An aspartate on a helix of the target, holo-[acyl-carrier-protein] synthase from Synergistota, was the most distinctive residue of this site: the CDR2 loop of the starting nanobody gathered around it, offering hydrogen bonds from backbone and side chain alike.

Target sequence: MIKGIGIDLCDIERMKKAAARAGFVERLFSKNEIAYAGDRADAALHYAAAFAAKEALAKAGGWGLGKMGLDACEVIRTEKGPIFNFSADFQSRLDEEGINQVFLSISHESGMAAAMVVLEG

Starting nanobody: QVQLVESGGGMVQPGGSLRLSCAASGFTFSNNLMHWVRRAPGKGPEWVSTISMKGRYKSYADSVEGRFTISRDNAKNTLYLQMNSLKPEDTALYYCAKLDIDYIRFGDYYWGQGTQVTVSS

Modelled complex:
Amino acid sequence: MIKGIGIDLCDIERMKKAAARAGFVERLFSKNEIAYAGDRADAALHYAAAFAAKEALAKAGGWGLGKMGLDACEVIRTEKGPIFNFSADFQSRLDEEGINQVFLSISHESGMAAAMVVLEG
Amino acid sequence: QVQLVESGGGMVQPGGSLRLSCAASGFTFSNNLMHWVRRAPGKGPEWVSTISMKGRYKSYADSVEGRFTISRDNAKNTLYLQMNSLKPEDTALYYCAKLDIDYIRFGDYYWGQGTQVTVSS
């Protein structure tokens, strides 16, 4: 049963400017997310995609980023595509709400990163 | 199976240097972010440093920045930590770590057995 759907778009150039500010990426992203982006020439794209994914997750659950918290999840890149890694506390909340699977898809085009999240229970 | 084996610890006077090594096997080392974590007596784990897959990005805890250098040799499947200007506060069991991901739920960290670093007069 689909429990929620969320989609978000993040402007890559706006993220690039924001990421240049001291402390910004450290507040929004995990050490893993920052290290992954740091290997890449297109770091801002990966930050924008990760931010869009977090926003899409928050929308899918109806929580908003504020209630969900920026430390609830991190976006991990794998050979099979991007996935979320959840904090233990947030995983417990997903379990309590009957959410058994979380699907994530990321794409980018024309200076925008897009993410879609489906919650299944 | 994943194995992480730390070595290079020992006793050293304040101001001294040590180089830690972590031999990795059972996974594709070059496709993994790597971390150093330490545990001082009577304290919980403290993140020390992270290095990206290609080694282009390195980050450090405030307490060690400027003194410690993380590096990796992907051809030898080995992670390193060069520790200079050691202080008594650096006394701890040092572990290398990697994230292991379960696509369905969440990732957890694999840790080595640790190597003891003792800094005292």

All structures here were predicted, and all effects on binding were computed from them rather than measured. Numbering runs sequentially along each chain, not by an antibody scheme, and the target's aspartate is Asp39.

Arg105Tyr replaced a CDR3 arginine that formed a salt bridge with the target's Asp95. The variant was expected to be a far weaker binder than the start. It could not be placed reliably on the target, perhaps because a neutral ring cannot supply the charge that paired with Asp95.

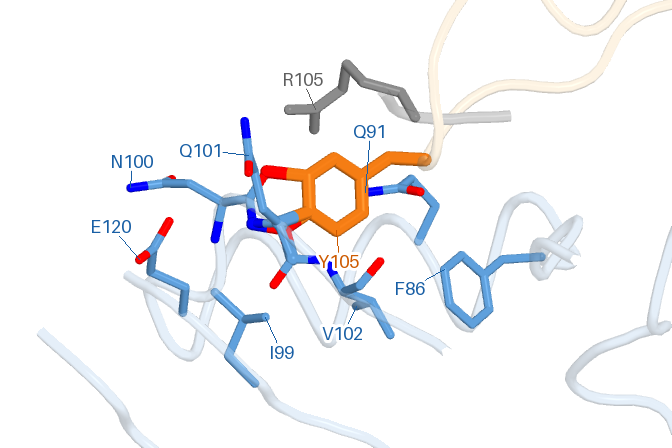
Arg105Tyr, with the old side chain in gray, the new one in orange and target residues, including Phe86, Gln91 and Asn100, in blue. The close-ups each come from a single predicted structure, whose polar contacts are dashed; the description keeps to bonds found in a majority of the models.

In CDR2, Met53Phe changed a residue that rested against the target's Tyr36 and hydrogen-bonded through its backbone to Asp39. This was expected to hurt badly. No trustworthy pose emerged; a rigid ring may not fit where flexible methionine did.

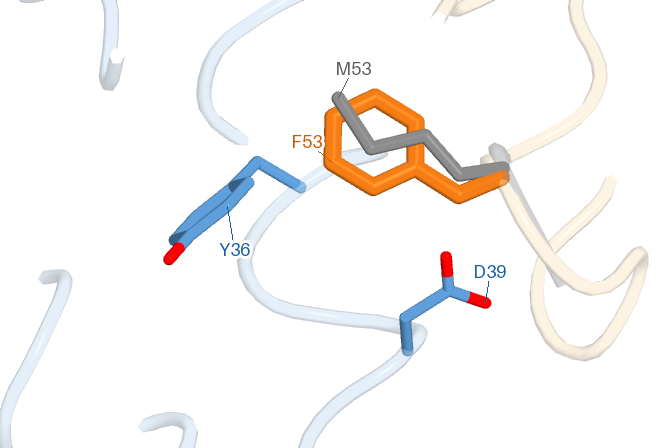
Met53Phe, laid onto the earlier design's pose, beside the target's Tyr36 and Asp39.

Phe106Gly removed a CDR3 ring that lay against the target's Gln91. The variant was superior by the score and became the running best. Glycine only grazed the target's Asn85, so new contacts did not explain the gain. Possibly the loop settled more easily with less bulk and a freer backbone.

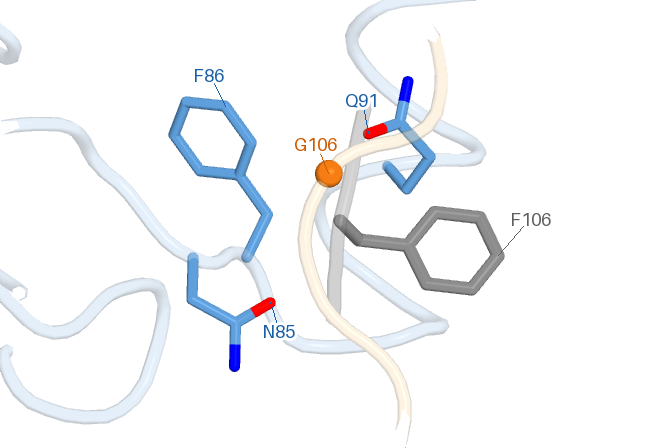
Phe106Gly with the target's Asn85, Phe86 and Gln91.

Arg56Lys altered a CDR2 residue that leaned on the target's Asp39 and hydrogen-bonded to it through both backbone and side chain. It was expected to make little difference, and arginine stayed. Lysine lost the bond to the backbone of Asp39 but kept its own backbone bond and the packing, suggesting that the arginine's tip added little.

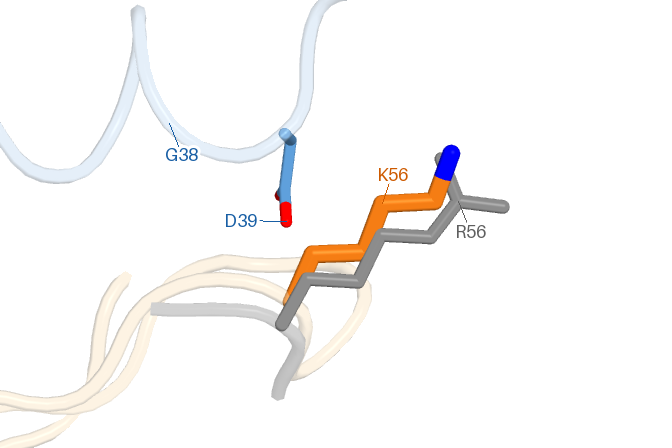
Arg56Lys with the target's Gly38 and Asp39.

Ser52Thr added a methyl group to a CDR2 serine that touched the target's Ala35 and Asp39 and hydrogen-bonded to the latter. By the score, it was far inferior to the running best. The complex had no dependable geometry. Since threonine retains a hydroxyl, crowding was the likelier cause.

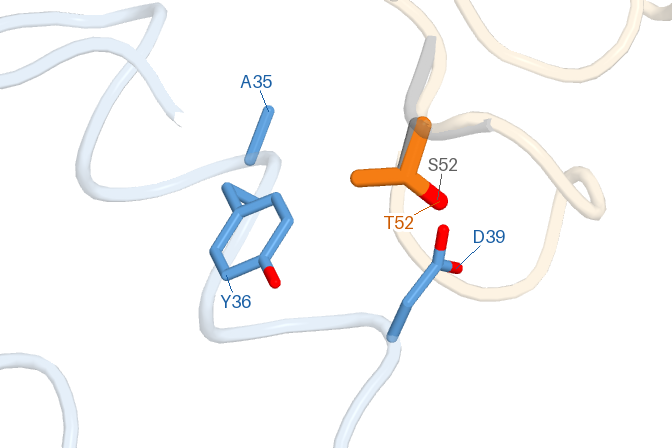
Ser52Thr, laid onto the earlier design's pose, with the target's Ala35, Tyr36 and Asp39.

Tyr103His+Ile104Pro changed neighbors in CDR3: Tyr103 brushed the target's Ile83, while Ile104 had no consistent partner. The pair was expected to help and joined Phe106Gly in the running best. Neither new residue held a steady contact, but the binder's Arg105 now packed against the target's Gln91. A change in loop shape could account for this, though neither mutation could be credited alone.

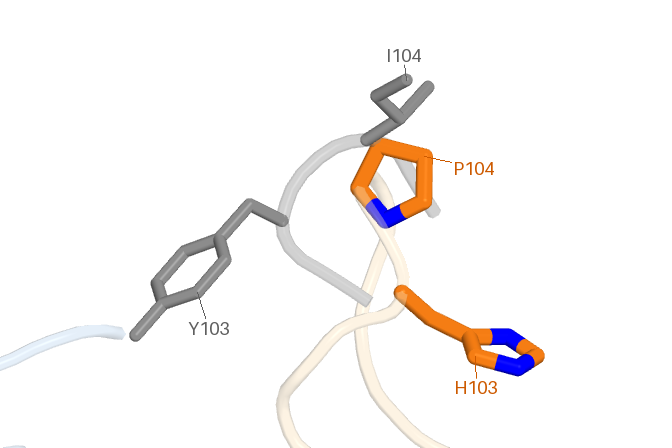
Tyr103His+Ile104Pro, with the old binder laid onto the new pose and no target residue close enough to be drawn.

In CDR1, Leu33Tyr replaced a leucine nestled against the target's Asn32 and Ala35. A much weaker binder was expected, and leucine was retained. The prediction settled on no convincing arrangement, plausibly because tyrosine was too large for the space against the helix.

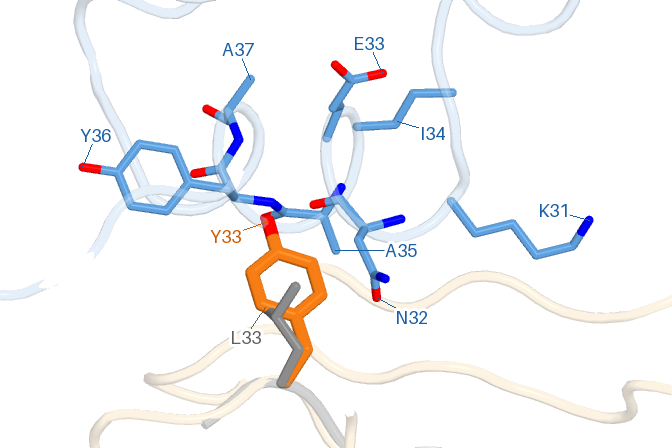
Leu33Tyr, laid onto the earlier design's pose, with target residues Lys31 through Ala37.

Ser52Tyr+Gly106Glu changed both the serine bonded to the target's Asp39 and the glycine that now skimmed its Asn85, Phe86 and Gln91. Together they were expected to hurt severely. There was no reliable pose to inspect. Crowding at position 52 would agree with the threonine result, but the glutamate may also have contributed.

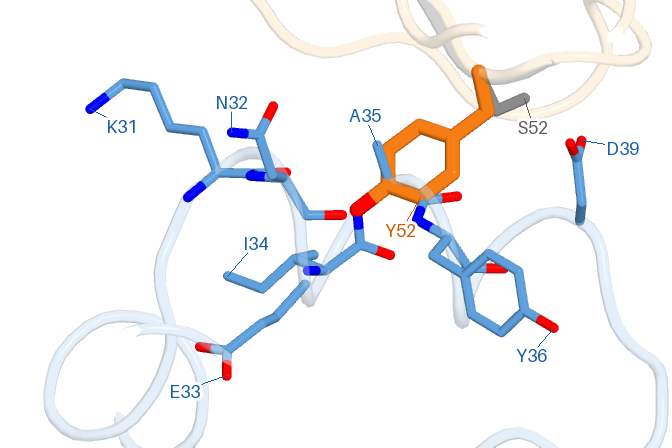
Ser52Tyr, laid onto the earlier design's pose, with target residues including Ala35, Tyr36 and Asp39.

Lys54Ser+Gly55Arg fell within CDR2, where Lys54 packed against the target's Asp39 and bonded to it through the backbone, and Gly55 touched it lightly. The variant was far inferior by the score. Ser54 kept the backbone bond and added a side-chain bond, while Arg55 made only glancing contact. However, the binder's Met53 and Arg56 lost their backbone bonds to Asp39, and Ser52 lost its packing against the target's Ala35. The pair probably distorted the turn, a cost that a new hydrogen bond could not repay.

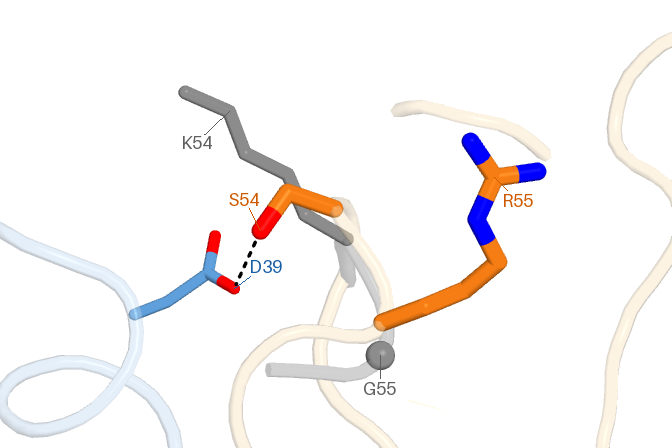
Lys54Ser+Gly55Arg with the target's Asp39.

Met53Ala+Arg105Thr shortened the methionine that met the target's Tyr36 and Asp39, along with the arginine that reached its Gln91 and Asp95. This variant was expected to bind far more weakly than the running best. Its placement was uncertain, and lost packing, lost charge or both could have been responsible.

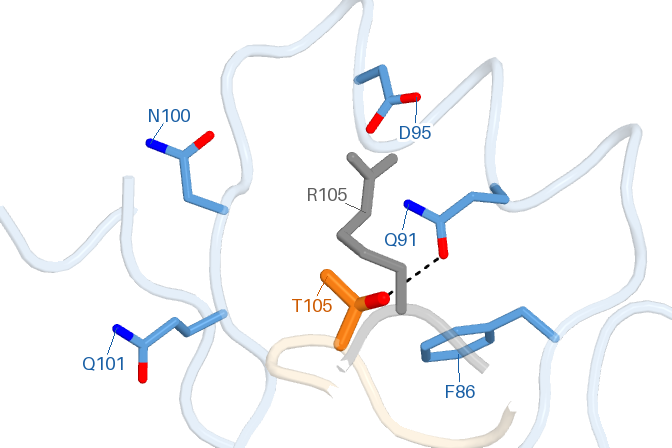
Arg105Thr with target residues including Phe86, Gln91 and Asp95.

Arg105Lys exchanged that same arginine, packed against the target's Gln91 and paired with Asp95, for another basic residue. The result was about level by the score, so arginine remained. Lysine preserved both interactions. Set beside the tyrosine and threonine variants, this suggested that a long, positive side chain mattered more than its exact identity.

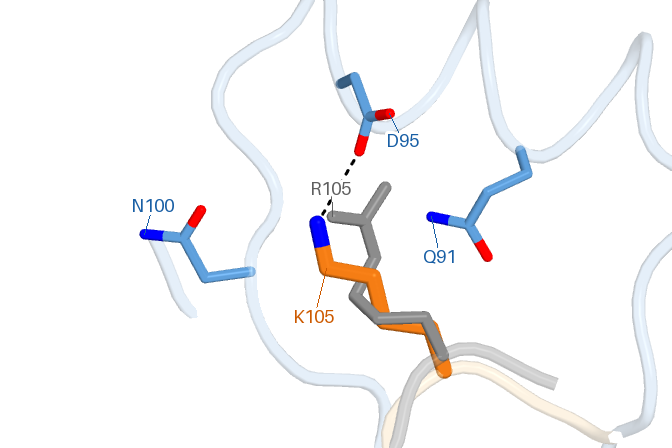
Arg105Lys with the target's Gln91, Asp95 and Asn100.

Tyr109Phe took the hydroxyl from a CDR3 tyrosine that hydrogen-bonded to the target's Asn32. The mutation was expected to hurt greatly. No credible pose was found, which suggested that this polar contact helped to anchor the nanobody.

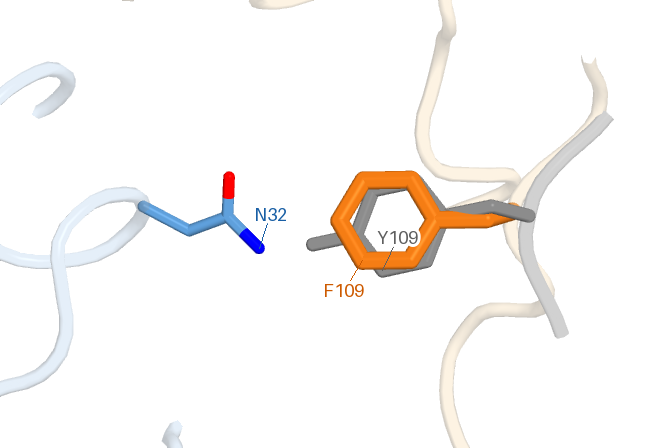
Tyr109Phe, laid onto the earlier design's pose, with the target's Asn32.

Ile101Asp put an acid in place of a CDR3 isoleucine lying against the target's Thr78. It proved far inferior by the score. Aspartate still touched Thr78, so the contacts left the drop unexplained. Partly burying a charge, or bringing it near the target's Glu79, may have been costly.

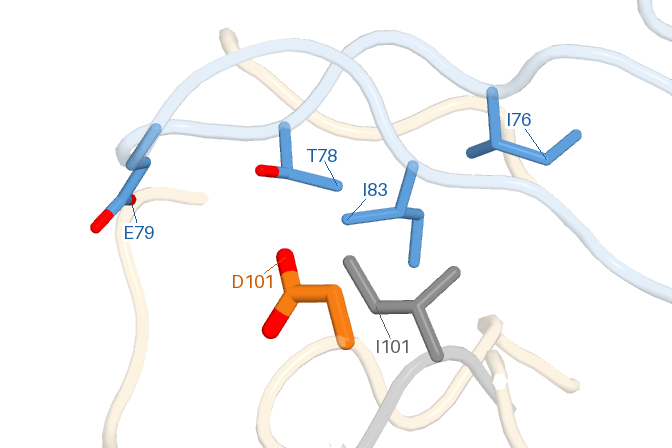
Ile101Asp with the target's Ile76, Thr78, Glu79 and Ile83.

Leu33Met placed a longer, unbranched chain where leucine met the target's Asn32 and Ala35. It was expected to give a much weaker binder and was not kept. Methionine held those contacts and reached Tyr36, while the binder's Arg105 gained packing against the target's Leu94. These additions did not explain the result; ordering a flexible side chain may have carried a penalty.

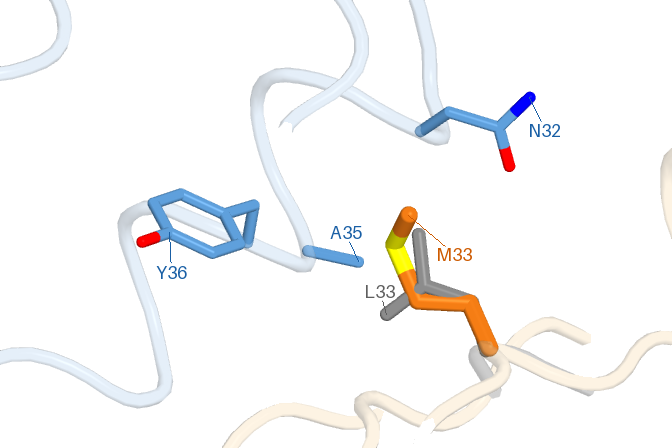
Leu33Met with the target's Asn32, Ala35 and Tyr36.

Leu33Ile moved the branch point of the same leucine, against the target's Asn32 and Ala35, closer to the backbone. The variant was expected to be a far stronger binder and became the running best. Isoleucine touched Asn32, Ala35 and Tyr36, while the binder's Arg105 lost its packing against the target's Gln91. Methionine had reached the same helix residues, so the advantage probably lay in the fit of a compact, less flexible side chain.

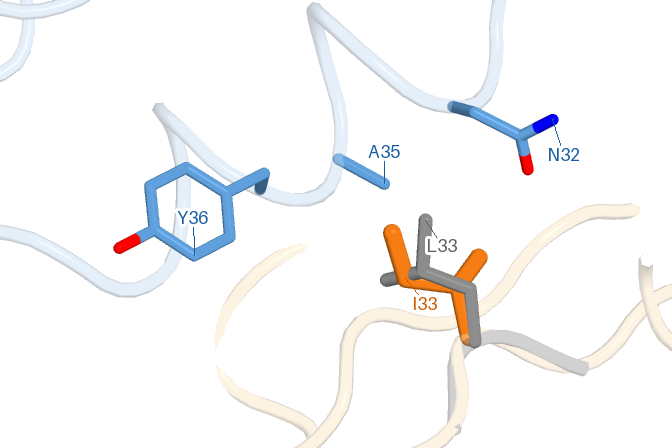
Leu33Ile with the target's Asn32, Ala35 and Tyr36.

The best design overall carried Leu33Ile+Tyr103His+Ile104Pro+Phe106Gly. It was far superior to the start by the score, and its interface was predicted with confidence.

Final nanobody: QVQLVESGGGMVQPGGSLRLSCAASGFTFSNNIMHWVRRAPGKGPEWVSTISMKGRYKSYADSVEGRFTISRDNAKNTLYLQMNSLKPEDTALYYCAKLDIDHPRGGDYYWGQGTQVTVSS

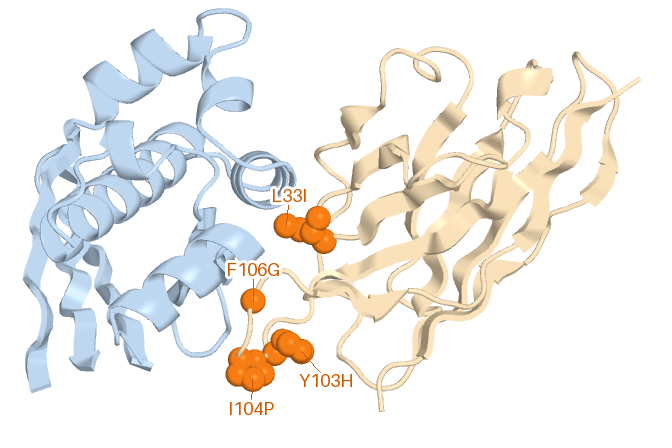
The whole final complex, with the target in pale blue, the binder in pale orange and side chains that differ from the start as orange spheres.

The predictions favored a binder that held the target's helix from Lys31 to Asp39. Around Asp39, this meant a small serine at binder position 52 and backbone hydrogen bonds from Met53, Lys54 and residue 56, where arginine and lysine served about equally. The target's Asn32 took hydrogen bonds from the binder's His35 and Tyr109. Isoleucine was the preferred side chain at binder position 33, with Trp47 and Tyr57 also packing along the helix. Beyond it, the binder's Asn31 met the target's Glu79, Leu99 met Ile76 and Asn85, and the Gly107 backbone met Asn85. These last binder positions, like His35, Trp47 and Tyr57, were never varied.

In CDR3, the predictions favored isoleucine over aspartate at 101, histidine and proline together at 103 and 104, and glycine at 106. They also preferred arginine or lysine at 105, although the salt bridge to Asp95 was not among the final design's main contacts. They disfavored extra bulk at 52, phenylalanine at 53, tyrosine or methionine at 33, the serine and arginine pair at 54 and 55, and loss of the hydroxyl at 109.